Q: How can a helical binder grip a face of β-strands where greasy side chains lie among polar and charged ones? The target is a cupin domain-containing protein from a Candidatus Rokubacteria bacterium, and the binder is a 93-residue minibinder.

Target: MRRLDMQGVKDSSGLYEVERRARHAERPGFRINELQISPTQQVPWHFHTNIQDTFYVLAGELRIFLREPKEDVRLQPGDTYTVRSGRPHLVTNAGQRSATFLVLQGIGEYDYVPLT

Starting binder: QSLSTDIIILLLIFLQLFFASLGAAKKLFERILKVQKEKMSKKSKKERKKFKSYKKEFEEAVKKISEKNDEEADKVFIEVYGKAEEKLLKLQQ

Here is the predicted structure of the unmutated complex.
Amino acid sequence: MRRLDMQGVKDSSGLYEVERRARHAERPGFRINELQISPTQQVPWHFHTNIQDTFYVLAGELRIFLREPKEDVRLQPGDTYTVRSGRPHLVTNAGQRSATFLVLQGIGEYDYVPLT
Amino acid sequence: QSLSTDIIILLLIFLQLFFASLGAAKKLFERILKVQKEKMSKKSKKERKKFKSYKKEFEEAVKKISEKNDEEADKVFIEVYGKAEEKLLKLQQ
Repeated sequence: MRRLDMQGVKDSSGLYEVERRARHAERPGFRINELQISPTQQVPWHFHTNIQDTFYVLAGELRIFLREPKEDVRLQPGDTYTVRSGRPHLVTNAGQRSATFLVLQGIGEYDYVPLT
Repeated sequence: QSLSTDIIILLLIFLQLFFASLGAAKKLFERILKVQKEKMSKKSKKERKKFKSYKKEFEEAVKKISEKNDEEADKVFIEVYGKAEEKLLKLQQ
């Protein structure tokens, strides 16, 4: 399979289930999304080609698993973590209640490259 | 941890000027403020003082950006956002 055939998608909605999704802001090269996930929902392993993700937890708890290098990061409300472009990550709910968080995405052209 | 919170609050306040109607931006800001007030109640007096200083500086930067046309505002936003990201990455080391 050619590398170009493995390019990411421009819209990740529908690739995984969440309790609620909202777009607070979008401009060329930048967006702010809000996600709410249940204890069993995840944003599957993926990376972004150009943009960096900055997570900010509003409620509940997140556990982010990363590779290149491997990390295991836990976030409580008010905590943040920034994932460089190209870095594979998996976003999970670390608690027993819904986790609500912001994802600031930029600067650059958005894509979502699934790894699963 | 407290510096990461300071940077993200300033970044998110800054972003309200660019992307949302006044009503939508206010609602998101209020939710962030609630989270930040809870977090700050657990911090030392020194940390709260430092946070207030950053908040004031950021509010001034946001005001300057709101006085610019859309193209100029975008350029300043990209610069401010980039600096905030570099600080966040540095703090994660």

A: It must cover the greasy surface while giving any buried polar group a partner. At the start, helices 1, 2 and 4 cover the target's F30, Y56, L102 and L104, with salt bridges to the target's R27, E34 and D79. All structures and outcomes here are predictions, with no measured affinity behind them.

Q: Do the binder mutations L28K, I32M and Q92T bring a predicted gain in affinity?

A: No, predicted affinity falls sharply. In helix 2, binder L28 and I32 originally cover target H24, Y56 and L102, while Q92 in helix 4 hydrogen-bonds to the target's T82 backbone. The candidate cannot be placed reliably, so its contacts are unknown. Burying lysine's charge is a plausible cost.

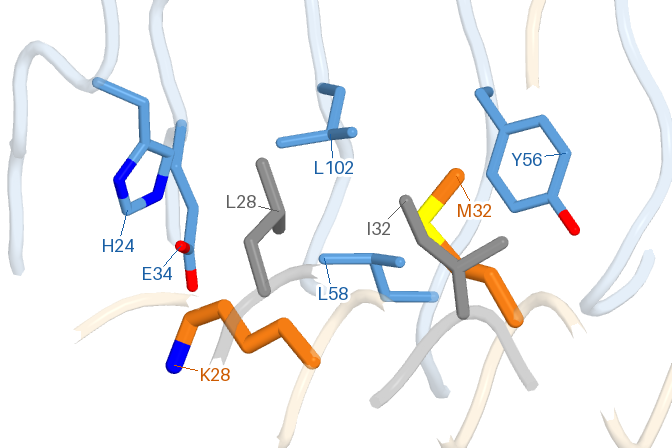
Binder mutations I32M and L28K near target H24, Y56 and L102, with old side chains gray, new ones orange and target residues blue. Dashes in these pictures mark polar contacts in a single prediction; the text counts only contacts that most of the models share.

Q: Would A24S, V35I and E85Q be expected to bind better or worse than the start?

A: Better, making this the best design so far. In helix 4, binder E85 hydrogen-bonds to target Q52; Q85 also reaches target T54 and the Q52 and G106 backbones. An amide can donate as well as accept hydrogen bonds, which may suit this polar patch. Binder S24 only grazes target H24, and I35 keeps target L58 but loses P77. No mutation is isolated.

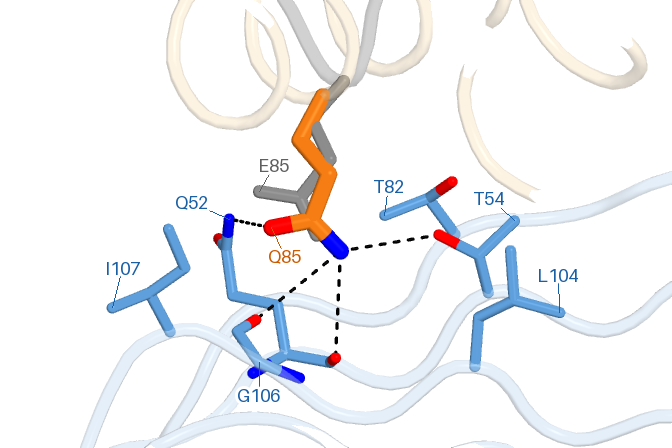
Binder E85Q beside target Q52, T54 and G106.

Q: Are Q16Y, I32N and Q85L predicted to make the binder stickier?

A: No, probably far less sticky. Binder Y16 in helix 1 gains contact with target A25, R27, F30 and I32, and binder N32 hydrogen-bonds to target Y56. But binder L85 cannot form glutamine's side-chain hydrogen bonds and only brushes that patch. Stranded polar groups there, or asparagine in a greasy spot, could explain the loss.

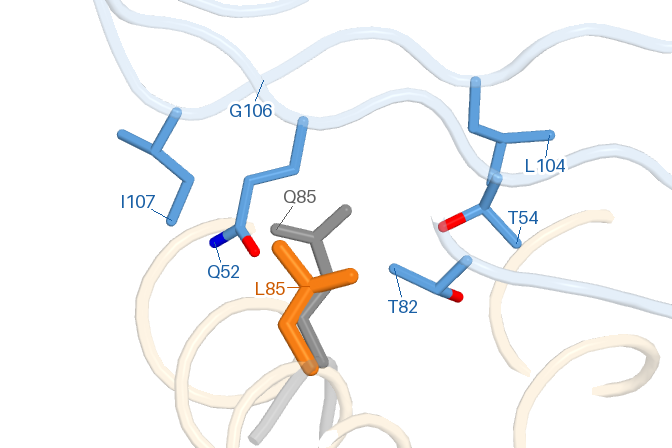
Binder Q85L beside target Q52, T54 and G106.

Q: With L28W and Q85K, does the modelled binder become less sticky?

A: Yes, less sticky. Binder W28 adds target L58 to leucine's contacts. Binder K85 still bonds to target T54 and the Q52 backbone, but trades the G106 backbone for that of L104 and loses the bond to Q52's side chain. Bulk or buried charge may be responsible.

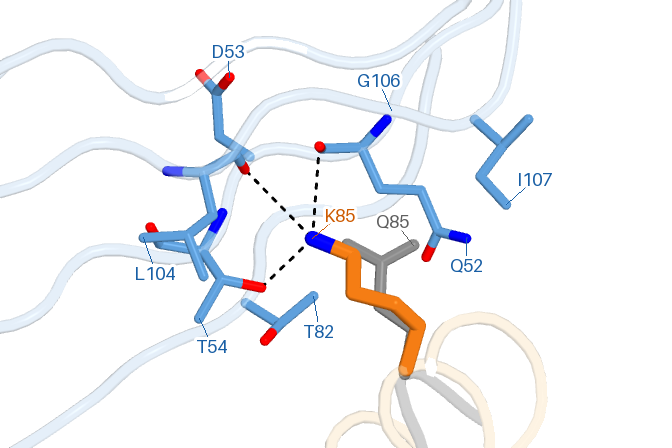
Binder Q85K among target Q52, T54, L104 and G106.

Q: Do I9K, I35F and F77G raise predicted affinity?

A: No, they lower it. Binder K9 gains a hydrogen bond to the target's G78 backbone, while binder K39 loses its own. Binder F35 shifts from target L58 to P77 and G78. In helix 4, G77 gives up the ring that covers target F30, and glycine also tends to weaken helices.

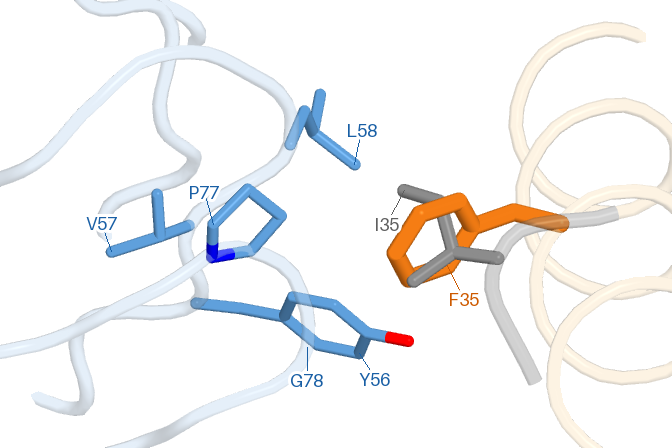
Binder I35F near target L58, P77 and G78.

Q: Would Q1N, I9V and A20L bind better or worse in the model?

A: Neither; about the same, so they are not kept. The binder's first residue moves from target D79 to a backbone hydrogen bond with T80. In helix 1, V9 newly meets target T54, Y56 and T80, and L20 reaches target A25. The added contacts do not explain the tie.

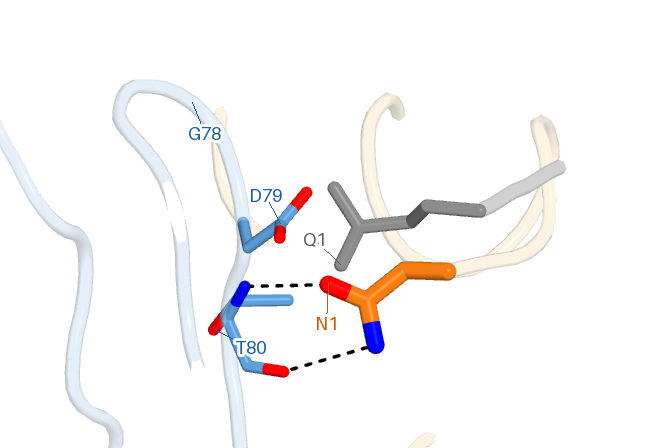
Binder Q1N beside target D79 and T80.

Q: Are F19N, Y81N and Q85H expected to make it stickier?

A: No, likely less sticky. Binder N19 still touches target R27, and N81 touches target F30 and I107, but both replace broad rings with small polar groups. Binder H85 retains a backbone hydrogen bond with target Q52 yet loses those to T54 and G106. Poorer coverage and pairing may both matter.

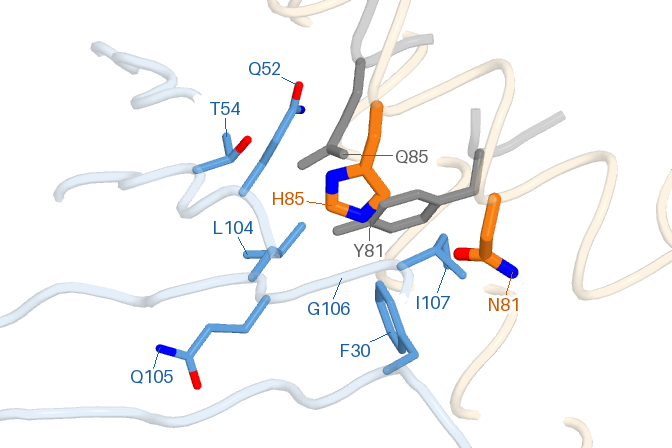
Binder Q85H and Y81N near target F30, Q52, G106 and I107.

Q: With Q16A, A20L and L22N, does predicted stickiness drop?

A: No, it rises, and this becomes the best design so far. None of the old residues holds a lasting contact. Now binder A16 nestles against target F30 and I32, and L20 against target A25, while loop residue N22 stays free. Alanine may let helix 1 sit closer. A20L also appears in the earlier tie, so it may not suffice alone.

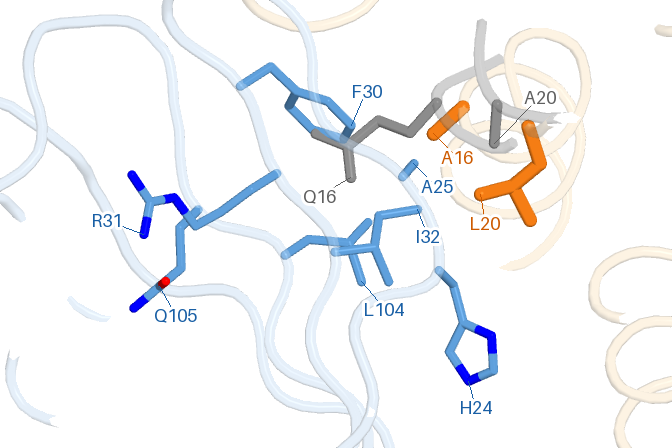
Binder Q16A and A20L near target A25, F30 and I32.

Q: Are A16M, L28I and I78V a computed gain in affinity?

A: No, affinity is about unchanged, and the candidate is set aside. Binder M16 keeps target I32 but loses F30, I28 loses target L58, and V78 still meets target I107. These hydrophobic swaps seem tolerated together.

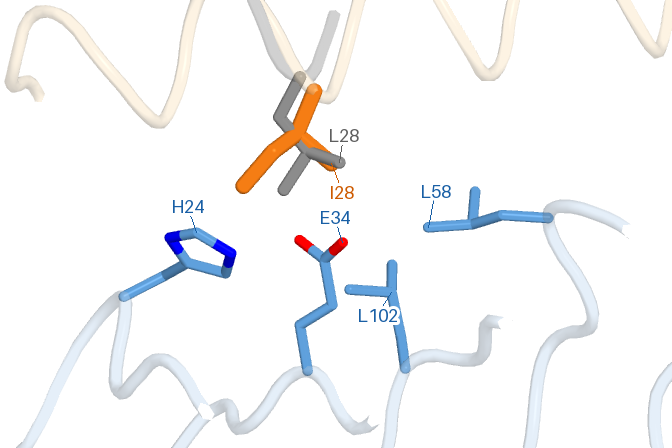
Binder L28I among target H24, L58 and L102.

Q: Would I13V, Q36R and L88F be expected to bind better or worse?

A: Much worse. In helix 1, binder I13 rests against target Y56 and L104, whereas the shorter valine touches neither. Binder R36 loses glutamine's hydrogen bond to target Y56, and F88 gains contact with target T54. Releasing that tyrosine from both helices is a likely cost.

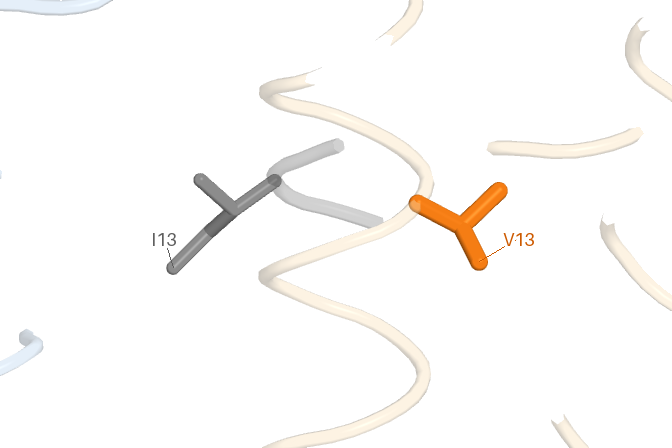
Binder I13V, with the old binder laid onto the new pose and no target residue near enough to draw.

Q: Are Q1N, L20F and D70E predicted to make it stickier?

A: No, likely unchanged, so they are dropped. Binder F20 moves from target A25 to R27 and F30, and E70 in helix 4 forms a salt bridge with target R27. Meanwhile binder N1 loses glutamine's bonds to the target's G78 and T80 backbones. Gains and losses may cancel.

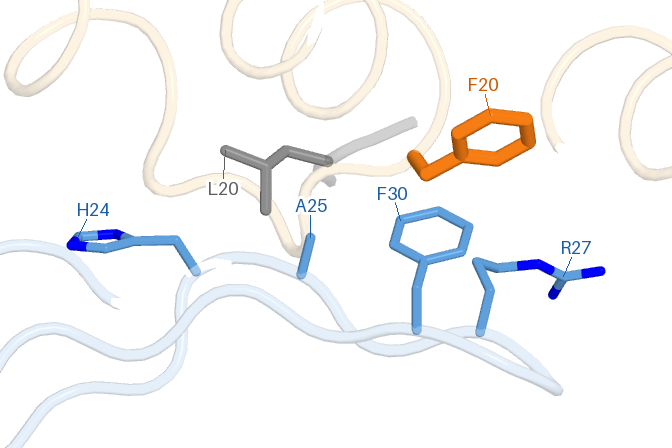
Binder L20F near target A25, R27 and F30.

Q: With F19Y and K39F, is the modelled binder less sticky?

A: Yes. Binder Y19 touches target R27 just as phenylalanine does. In helix 2, F39 still lies against target G78 but cannot supply lysine's hydrogen bond to its backbone, the likelier cause.

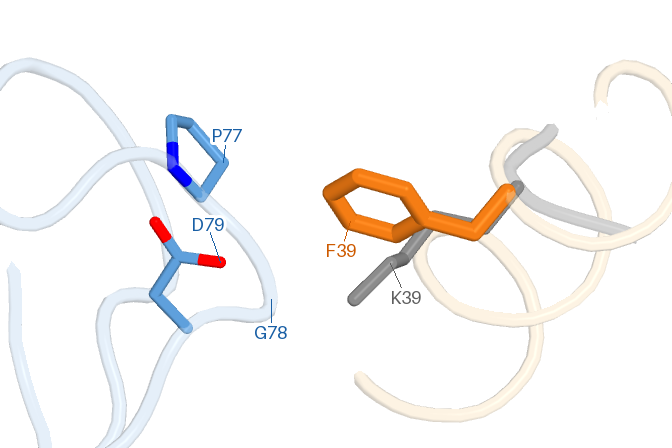
Binder K39F beside target G78 and D79.

Q: Do E86W and L88Y improve predicted affinity?

A: No, they reduce it. In helix 4, binder Y88 turns a glancing contact into packing and hydrogen bonds along the target's T80 to T82 strand. However, binder W86 forfeits a salt bridge with target R84, binder L89 leaves that arginine, and Q85 loses its bond to target T54. Those losses may outweigh the gain.

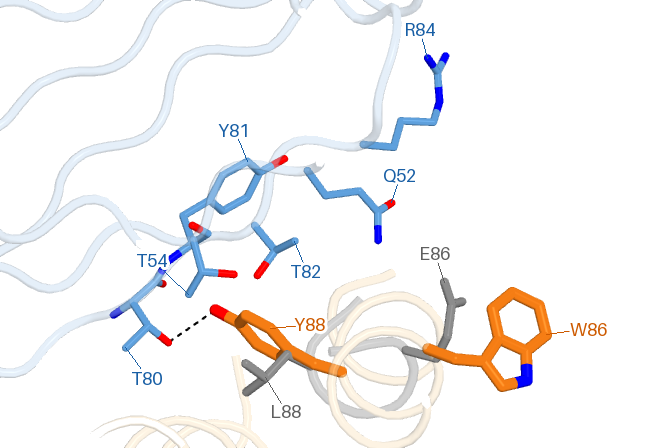
Binder L88Y and E86W near target T80, Y81, T82 and R84.

Q: Would I9V with F19Y bind better or worse in the model?

A: Better, giving a new best design so far. Binder V9 keeps target T80 and exchanges Y56 for T54, while Y19 leaves target R27. Binder D6 now hydrogen-bonds to target T80, despite the like charge of nearby D79. The smaller valine may reseat helix 1, though both mutations appear in earlier candidates that bring no gain, so context seems to matter.

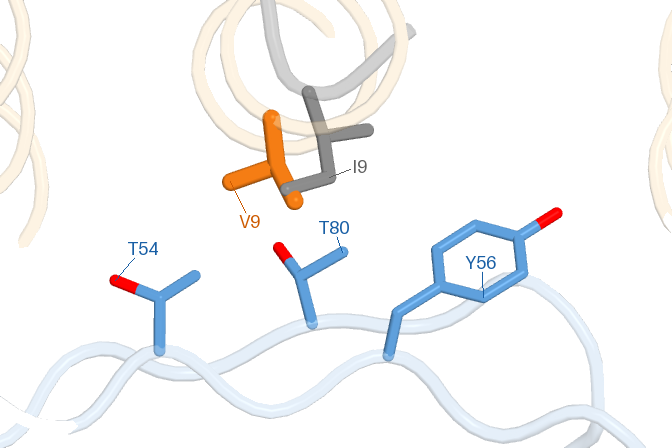
Binder I9V among target T54, Y56 and T80.

Q: Are D6E, I13L and L88Q expected to make it stickier?

A: No, likely less sticky. Binder E6 loses aspartate's bonds to target T80, and L13 loses isoleucine's contacts with target Y56, L102 and L104. Binder Q88 gains hydrogen bonds to target T80 and T82, apparently too little compensation. Side-chain shape seems to count along helix 1.

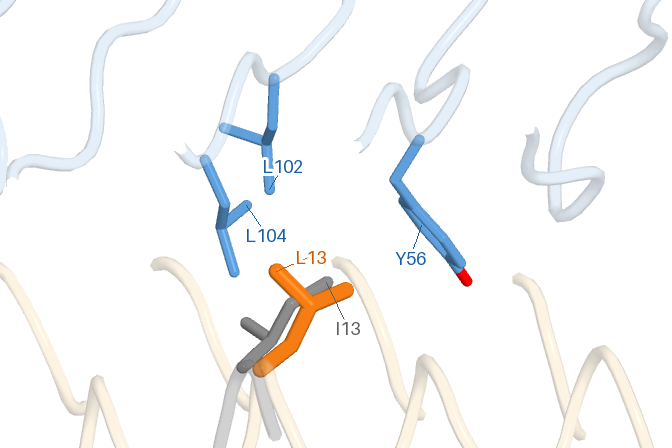
Binder I13L near target Y56, L102 and L104.

Q: With D6A, L28I and K55V, does predicted stickiness fall?

A: Yes. Binder A6 escapes the like charge of target D79 but surrenders the bonds to T80. Binder I28 loses target L58, and position 55 in helix 3 stays clear of the target. Either lost contact could contribute.

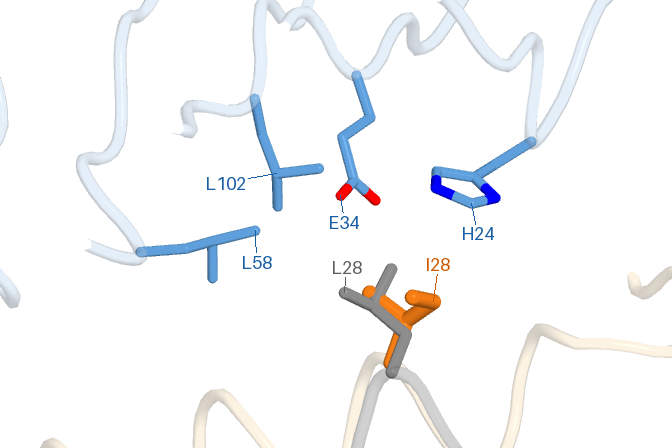
Binder L28I near target H24, L58 and L102.

Q: Do L28I and K55V alone bring a computed gain in affinity?

A: No, they reduce it, so the previous decline does not require D6A. Binder I28 keeps only target H24, and D6 loses target T80 even without mutation. Isoleucine's branching near the backbone may fit poorly, though V55 could act indirectly.

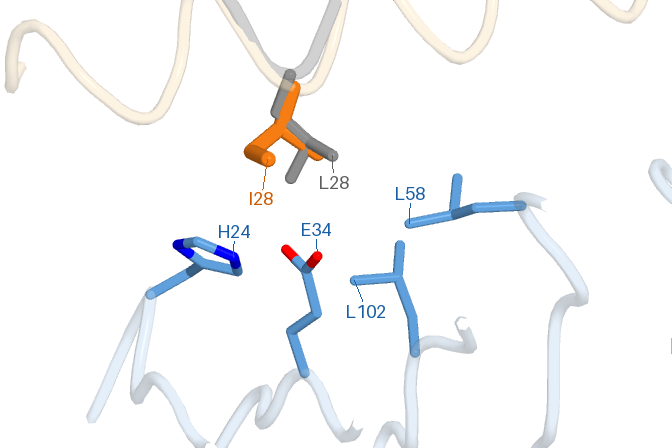
Binder L28I with target H24, E34, L58 and L102.

Q: Would A25L, L28I and N69P be expected to bind better or worse?

A: Worse. Binder L25 gains target H24, and loop residue P69 makes no contact. Binder I28 again misses target L58, and D6 loses target T80. L28I is a recurring suspect, but it is never tried alone and is tolerated in an earlier tie.

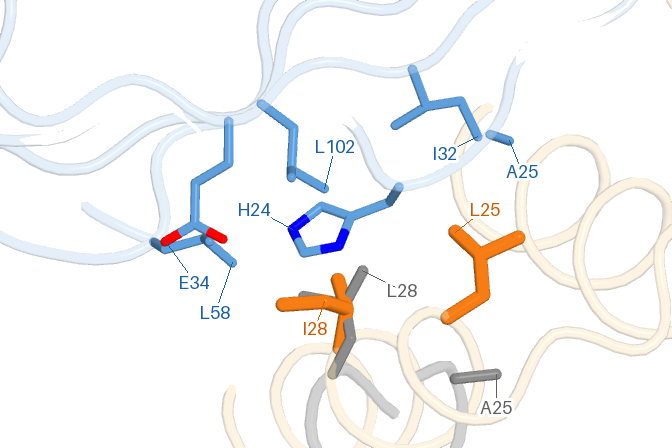
Binder L28I and A25L near target H24, L58 and L102.

Q: Which design is best overall?

A: The one carrying I9V, Q16A, F19Y, A20L, L22N, A24S, V35I and E85Q. It is predicted to bind far better than the start, with a confidently modelled interface.

Its sequence: QSLSTDIIVLLLIFLALFYLSNGSAKKLFERILKIQKEKMSKKSKKERKKFKSYKKEFEEAVKKISEKNDEEADKVFIEVYGKAQEKLLKLQQ

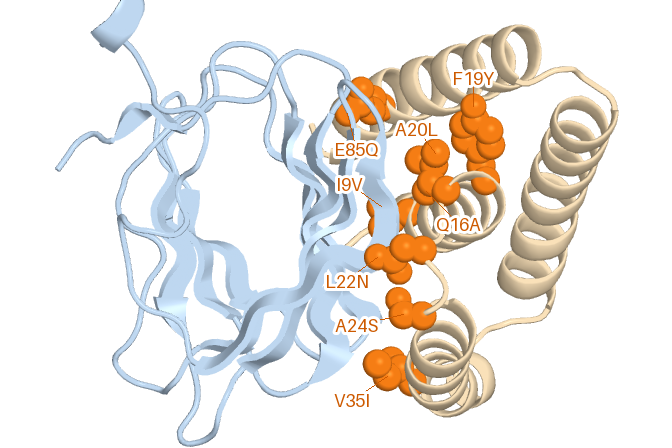
The final complex, with the target pale blue, the binder pale orange and side chains that differ from the start as orange spheres.

Q: What does this target want from a binder?

A: The predictions favor well-fitted hydrophobic side chains in the center. Binder I13, L28, I32 and I35 cover the target's Y56, L58, L102 and L104. Binder A16, L20, F77 and Y81 gather around target F30, and a compact V9 meets target T54 and T80.

Around them, the predictions favor specific polar partners: binder D6 for target T80, Q36 for target Y56, K39 for target G78 and D79, R31 for target E34, and D74 for target R27. Neutral amides at binder positions 85 and 92 pair with the target's G106 and T82 backbones.

Since mutations come in groups, the cautions are inferences. Avoid charge or extra bulk at binder position 28, reshaping I13, removing the rings at 77 and 81, and replacing the hydrogen-bonding side chains at 36, 39 and 85. A new contact is not expected to help if it displaces established ones.